# A minibinder against a DUF1840 protein

The target was a DUF1840 domain-containing protein from a Rhodocyclaceae bacterium. Its site combined a strand and neighbouring loops, a proline-containing loop, and the face of a helix.

Target sequence: MITFKSQASGDVMMFAKNARELLRIIGKDPDASQGVITVEQLPEAIARLRAAVDDDKASRAERDSGDPDPVDQGTGQPMIHLAQRAIPFLELMQYALDDEKPVTWGV

The starting minibinder, of 84 residues: SFEFDFKVIKSYLKRMVKEFKENGKNDLAEMISKALSEFEKLLEKNPIEAVEFLIDFFSKNKDKFPKVPLDYYLKKVLEKLKAQ

All structures and effects described here were computed, and remain unverified by experiment. Each variant was made from the best design so far, called the reference, and compared with it. Changes always refer to binder residues.

## The two helices and the loop

The first variant was Val8Ala + Tyr72Glu + Tyr73Leu. Val8 had rested on the target's Pro78, Met79 and Ile80. Tyr72 had covered target Ile87 and Pro88 and hydrogen-bonded to Glu91, while Tyr73 lay against target Ile80 and Gln84. Predicted affinity was lowered, and no reliable bound arrangement emerged. All three changes shrank nonpolar surfaces, and Glu72 may also have repelled the target's Glu91.

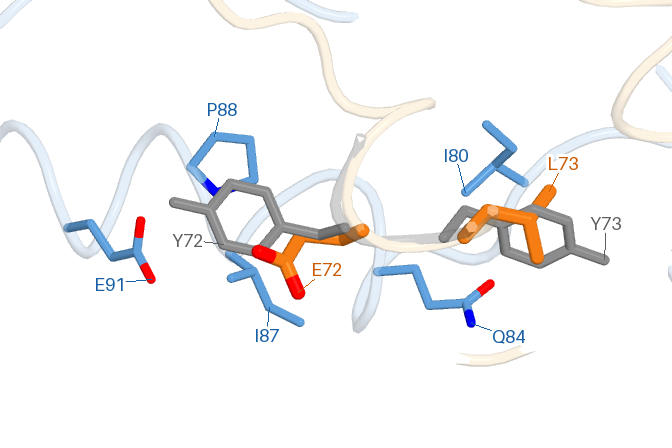
Tyr72Glu and Tyr73Leu near target Ile80, Gln84, Ile87, Pro88 and Glu91, with old side chains gray, new ones orange and target residues blue. Throughout, dashed lines are the polar contacts of just the one model drawn; the discussion ignores those that don't recur across predictions.

Arg15Leu + Glu19Tyr altered two first-helix residues that touched the target's Phe15. Glu19 also lay against target Met1 and hydrogen-bonded to its backbone. This variant showed far poorer predicted binding, with an uncertain placement. Tyrosine may have been unable to reproduce the carboxylate's hydrogen bond.

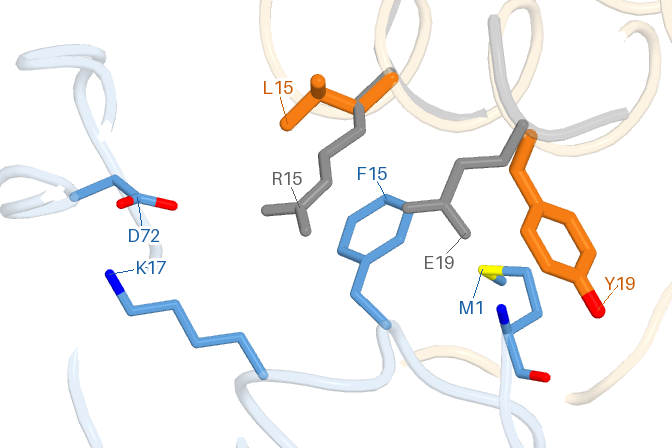
Arg15Leu and Glu19Tyr, overlaid on the reference pose, near target Met1, Phe15 and Lys17.

In Lys7Ile + Pro69Trp, the lysine had only grazed target Pro78, whereas the proline, in the fourth helix, sat against target Met14 and Arg85. Computed affinity declined, and the model could not settle on a complex. Tryptophan was perhaps too bulky for a space that suited proline's compact ring.

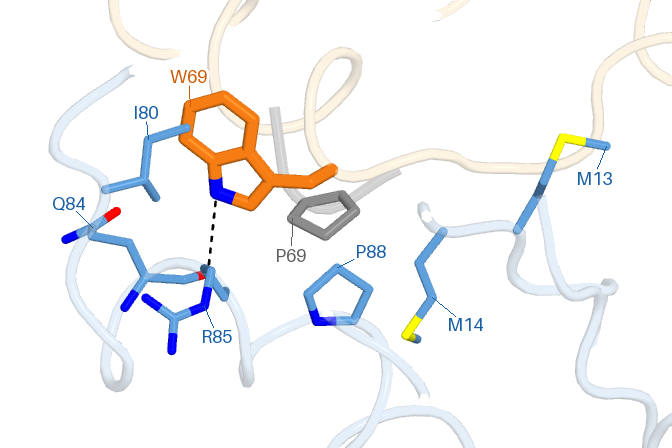
Pro69Trp among target Met13, Met14, Gln84, Arg85 and Pro88.

Phe4Leu + Glu19Phe replaced the ring lying on target Asp69, Pro70 and Pro78, along with the glutamate bonded to target Met1. The result was likely a poorer binder than the reference, and its position was unresolved. Aromatic rings stack well on prolines, so leucine may have fitted less well, while Phe19 had no side-chain hydrogen bond to offer.

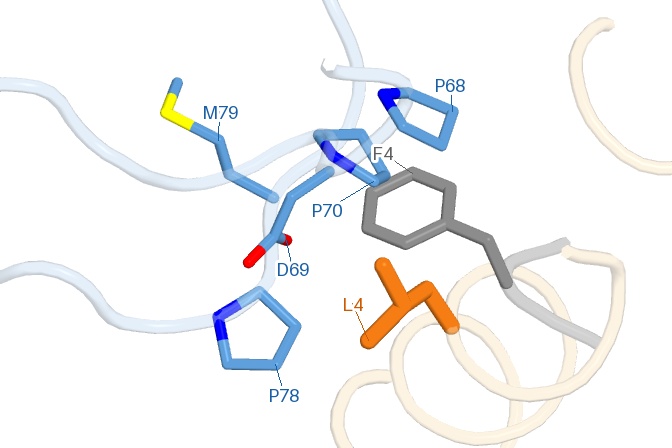
Phe4Leu beside target Asp69, Pro70, Pro78 and Met79.

Lys67Met + Leu70Lys + Lys76Tyr involved the loop and the fourth helix. Lys67 had paired its backbone with target Asp11 and Met13 and leaned on Val12. Leu70 had brushed target Ile80, and Lys76 had touched target Gln84. Taking on these changes brought a large predicted loss of binding and no dependable pose. Methionine could in principle keep the backbone pairing, so the lost charge at 67, or a new charge disturbing the packing at 70, may have mattered more.

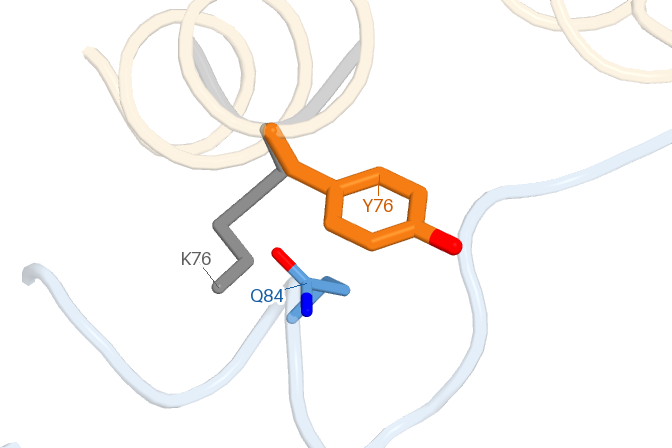
Lys76Tyr, overlaid on the reference pose, beside target Gln84.

Met16Leu + Glu19Pro changed two neighbours of the target's Phe15, including the partner of its Met1 backbone. The computed verdict was a large loss, with no well-defined complex. Proline lacks the amide hydrogen that a helix needs, and probably distorted this one as well as removing the carboxylate.

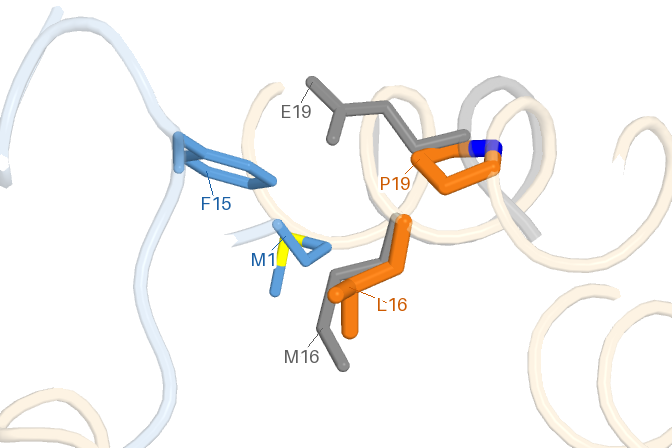
Met16Leu and Glu19Pro, overlaid on the reference pose, near target Met1 and Phe15.

Next came Lys7His + Tyr72Met, at a marginal contact with target Pro78 and at the ring spanning target Ile87, Pro88 and Glu91. Modelled affinity fell. His7 settled on Pro78 and binder Lys67 reached Pro88, but binder Val8 lost target Ile80. Met72 kept Ile87 and Pro88 while giving up Glu91, suggesting that nonpolar contact alone did not replace a ring with a hydrogen-bonding hydroxyl.

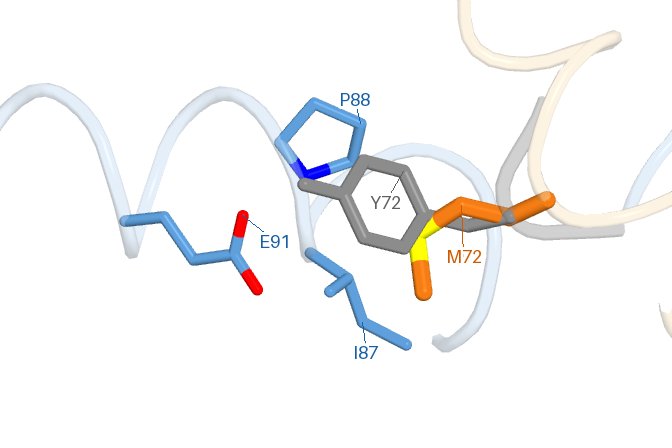
Tyr72Met against target Ile87, Pro88 and Glu91.

Phe4Leu + Tyr12Pro + Pro66Lys touched three patches: Phe4 on the target's proline-containing loop, Tyr12 on its Phe15 and Ile80, and Pro66 on its Asp11 and Met13. The variant showed much weaker predicted binding and could not be placed reliably. A mid-helix proline was a plausible cause, although two aromatic contacts and the loop's rigid proline were removed together.

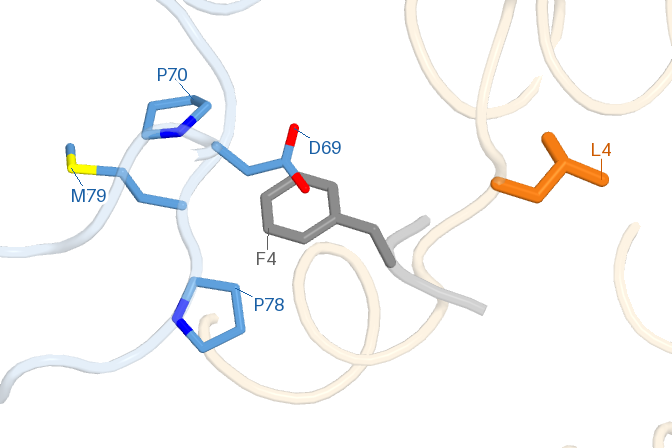
Phe4Leu, overlaid on the reference pose, near target Asp69, Pro70, Pro78 and Met79.

Glu19Lys + Tyr72Met + Lys76Glu replaced the partners of target Met1, Glu91 and Gln84, respectively. Expected affinity declined steeply, leaving the bound geometry in doubt. Two side-chain hydrogen bonds were at stake, and lysine cannot accept one as glutamate does. Glu76 also brought negative charge toward an already acidic target.

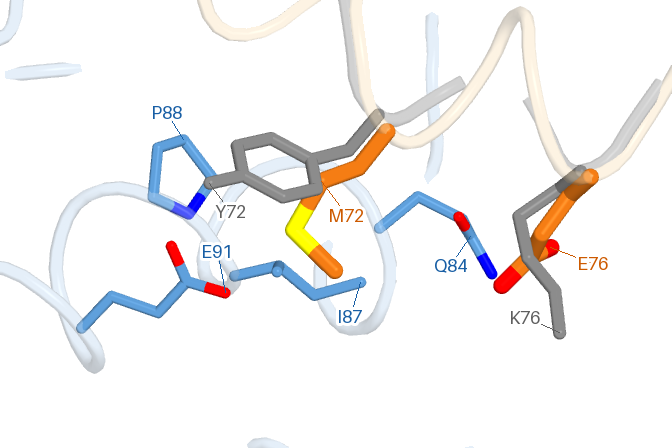
Tyr72Met and Lys76Glu, overlaid on the reference pose, near target Gln84, Ile87, Pro88 and Glu91.

Tyr12Arg + Glu19Arg + Lys76Phe exchanged the ring between target Phe15 and Ile80, the glutamate at target Met1 and the lysine at target Gln84. This was likely a far poorer binder, again without a credible pose. Arg12 presumably put a charge on a nonpolar patch, and Arg19 reversed the charge beside the target's amino terminus.

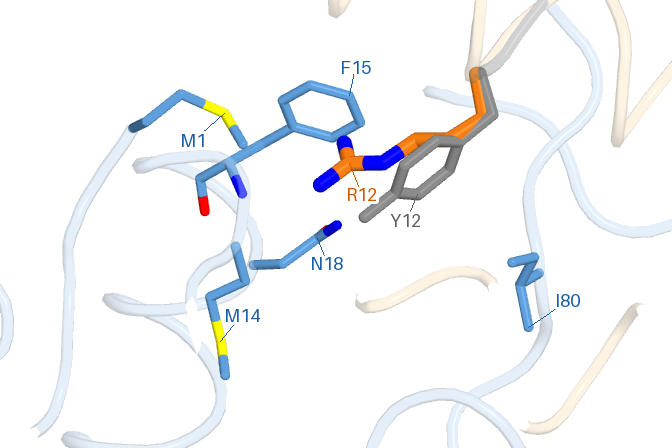
Tyr12Arg, overlaid on the reference pose, near target Met1, Met14, Phe15 and Ile80.

Arg15Trp + Lys76Thr removed long, basic side chains from target Phe15 and Gln84. A loss of binding was predicted, and the placement was too uncertain for contacts to explain it. The starting design remained the reference.

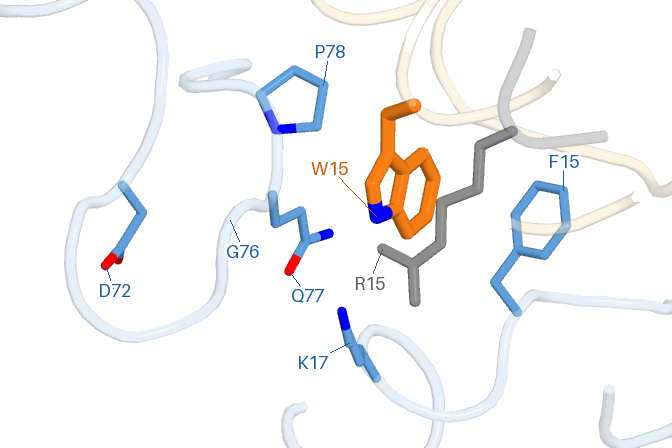
Arg15Trp near target Phe15, Lys17, Gln77 and Pro78.

Phe4Tyr + Arg15Glu + Lys67Arg revisited the ring on the target's prolines, the arginine on its Phe15 and the lysine paired with its strand. The computed verdict was a large gain, and this variant became the reference.

Arg67 kept the backbone pairing and Val12 contact, adding hydrogen bonds to target Ser9 and the Gly10 backbone and a salt bridge to target Glu91. Glu15 stayed on target Phe15 and formed a salt bridge with Lys17. Tyr4 retained target Pro78, and binder Pro69 gained target Pro88. Arginine's branched, hydrogen-bonding tip and the better charge match at 15 both offered explanations, but no change was tested alone.

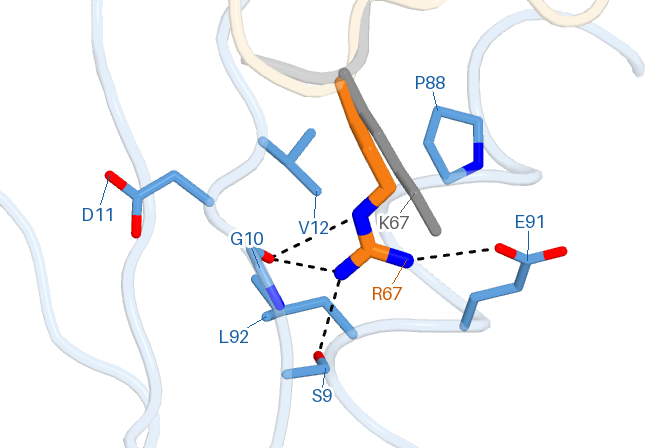
Lys67Arg among target Ser9, Gly10, Asp11, Val12 and Glu91.

## The rim along the first helix

Asp5Glu + Asn23Asp changed two first-helix residues with no lasting target contact. Predicted affinity was raised, and both changes were carried forward. Glu5 remained free, but Asp23 hydrogen-bonded to the backbone of target Met1. Binder Glu19 gained contact with Met1 and a bond to the target's Ala16 backbone, and binder Phe20 met target Met13, although the Glu15 salt bridge lapsed. A second carboxylate probably helped hold the target's amino terminus.

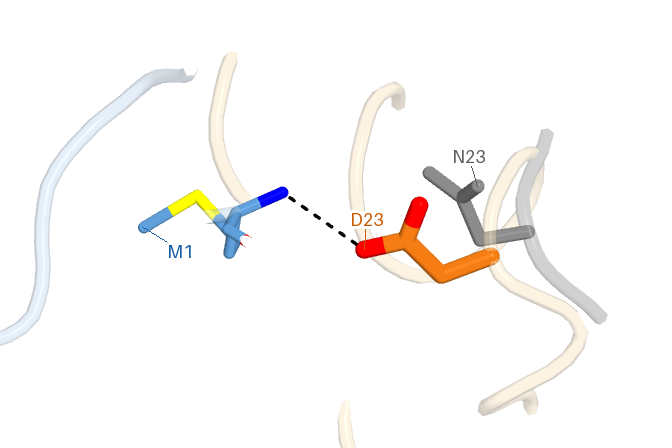
Asn23Asp beside target Met1.

In Ser11Asn + Lys25Glu, the serine had skimmed target Gln77 and Pro78, and the lysine lay in a loop without a steady partner. Modelled binding was essentially unchanged, and the reference stood. Neither new residue engaged the target any further, while binder Val8 lost its contact with target Ile80.

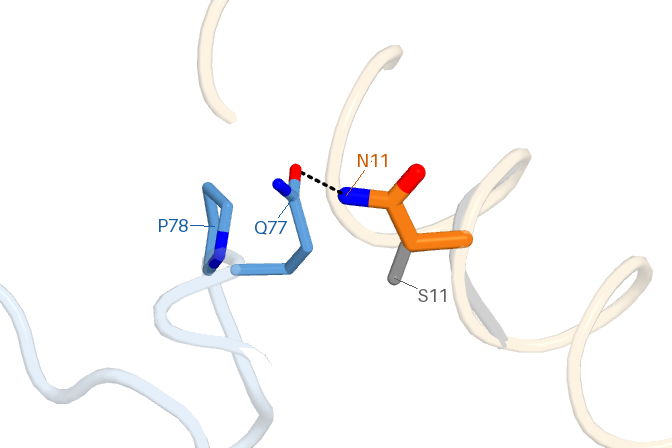
Ser11Asn near target Gln77 and Pro78.

Ser11Asn + Asp23Glu + Ser59Glu altered the same serine, the aspartate bonded to target Met1 and a third-helix residue with no stable contact. Computed affinity held steady, so the changes were not kept. Asn11 now hydrogen-bonded to target Gln77, Glu23 preserved the Met1 bond, and binder Glu15 regained target Lys17. Bonds from binder Glu19 to target Ala16 and from binder Lys76 to target Gln84 disappeared, perhaps cancelling those gains.

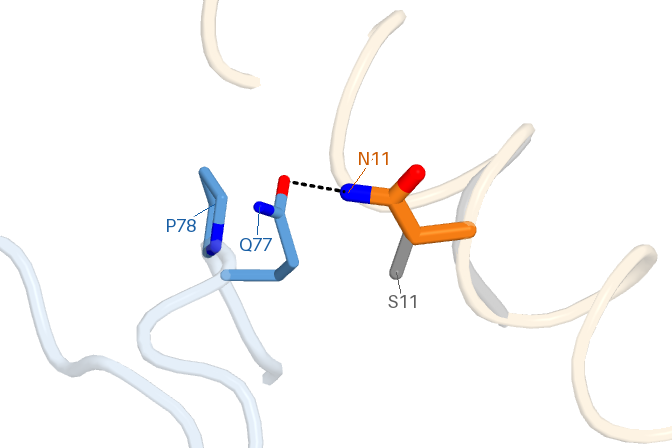
Ser11Asn with target Gln77 and Pro78.

## The target's proline loop and strand

Val8Thr + Ser11Pro changed the valine nestled on target Pro78, Met79 and Ile80 and the serine skirting target Gln77. This was likely a much poorer binder than the reference. Thr8 lost Pro78, and Pro11 made no lasting contact. Binder Tyr4 lost both Pro78 and a hydrogen bond it had made to the target's Pro70 backbone, and binder Lys76 lost its bond to target Gln84. A polar group on a nonpolar patch, a bent helix, or both may have loosened this end.

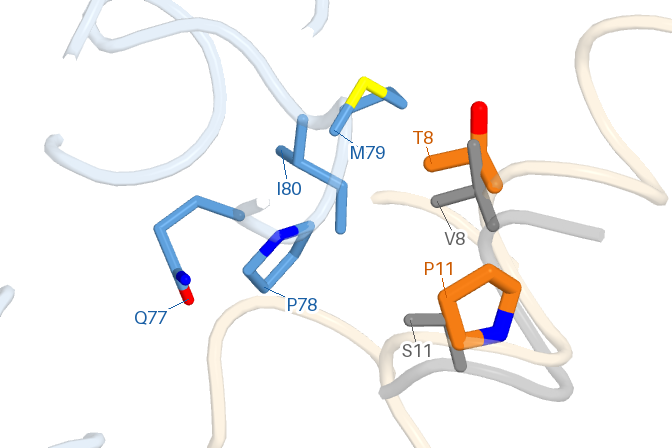
Val8Thr and Ser11Pro near target Gln77, Pro78, Met79 and Ile80.

Tyr4Lys + Pro66Ile replaced the ring contacting target Asp69, Pro70 and Pro78 and the proline on target Asp11 and Met13. The pair produced a large predicted loss. Lys4 formed a salt bridge with Asp69 but abandoned both prolines. Ile66 made a backbone bond to Met13, while binder Arg67 lost its backbone bonds to Asp11 and Met13. An exposed ion pair was apparently poor compensation for ring packing and the original strand pairing.

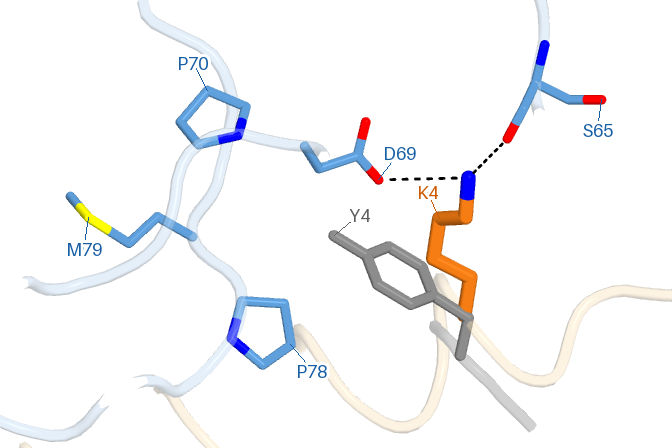
Tyr4Lys near target Asp69, Pro70, Pro78 and Met79.

Ser11Asn + Val68Leu combined the change near target Gln77 with one at the loop valine resting on target Met13. The computed verdict was a gain, giving a new reference. Leu68 stayed on Met13, Asn11 bonded to Gln77, and binder Glu15 recovered its salt bridge, while binder Lys76 lost its bond to target Gln84. Since Asn11 had appeared in two neutral variants, a snugger fit of leucine was the likelier cause, though it was never isolated.

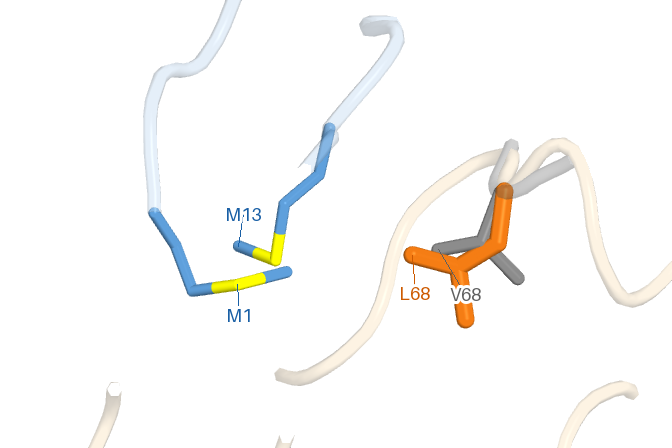
Val68Leu near target Met1 and Met13.

## The interface as a whole

The best design was this variant, Phe4Tyr + Asp5Glu + Ser11Asn + Arg15Glu + Asn23Asp + Lys67Arg + Val68Leu relative to the start. It was predicted to bind far better than the starting design, with a confidently modelled interface.

Its sequence: SFEYEFKVIKNYLKEMVKEFKEDGKNDLAEMISKALSEFEKLLEKNPIEAVEFLIDFFSKNKDKFPRLPLDYYLKKVLEKLKAQ

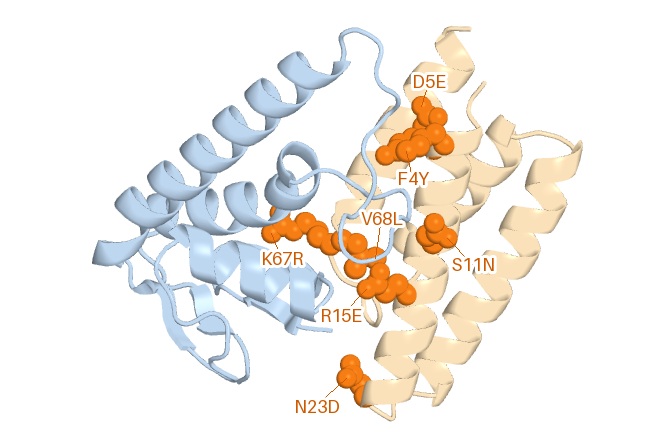
The final complex, with the target pale blue, the binder pale orange and side chains differing from the start as orange spheres.

Along the binder's first helix, the predictions favored an aromatic ring at 4 and a nonpolar valine at 8 against the target's Pro78 loop, with Tyr12 and Met16 on target Phe15. Acids suited positions 15, 19 and 23, facing target Lys17 and Met1. Aspartate and glutamate both made the bond at 23, whereas every variant lacking Glu19 fared worse.

In the binder's loop, they favored Pro66, an arginine at 67 linking the target's strand region to its Glu91, and leucine at 68 on target Met13. The fourth helix did best with compact Pro69, tyrosines at 72 and 73, and Lys76 facing the target helix.

Because changes were always tested together, these preferences were inferences. The predictions argued against prolines within the first helix, extra bulk at 69, loss of the interface's aromatic rings, and trading packing or backbone pairing for an exposed salt bridge.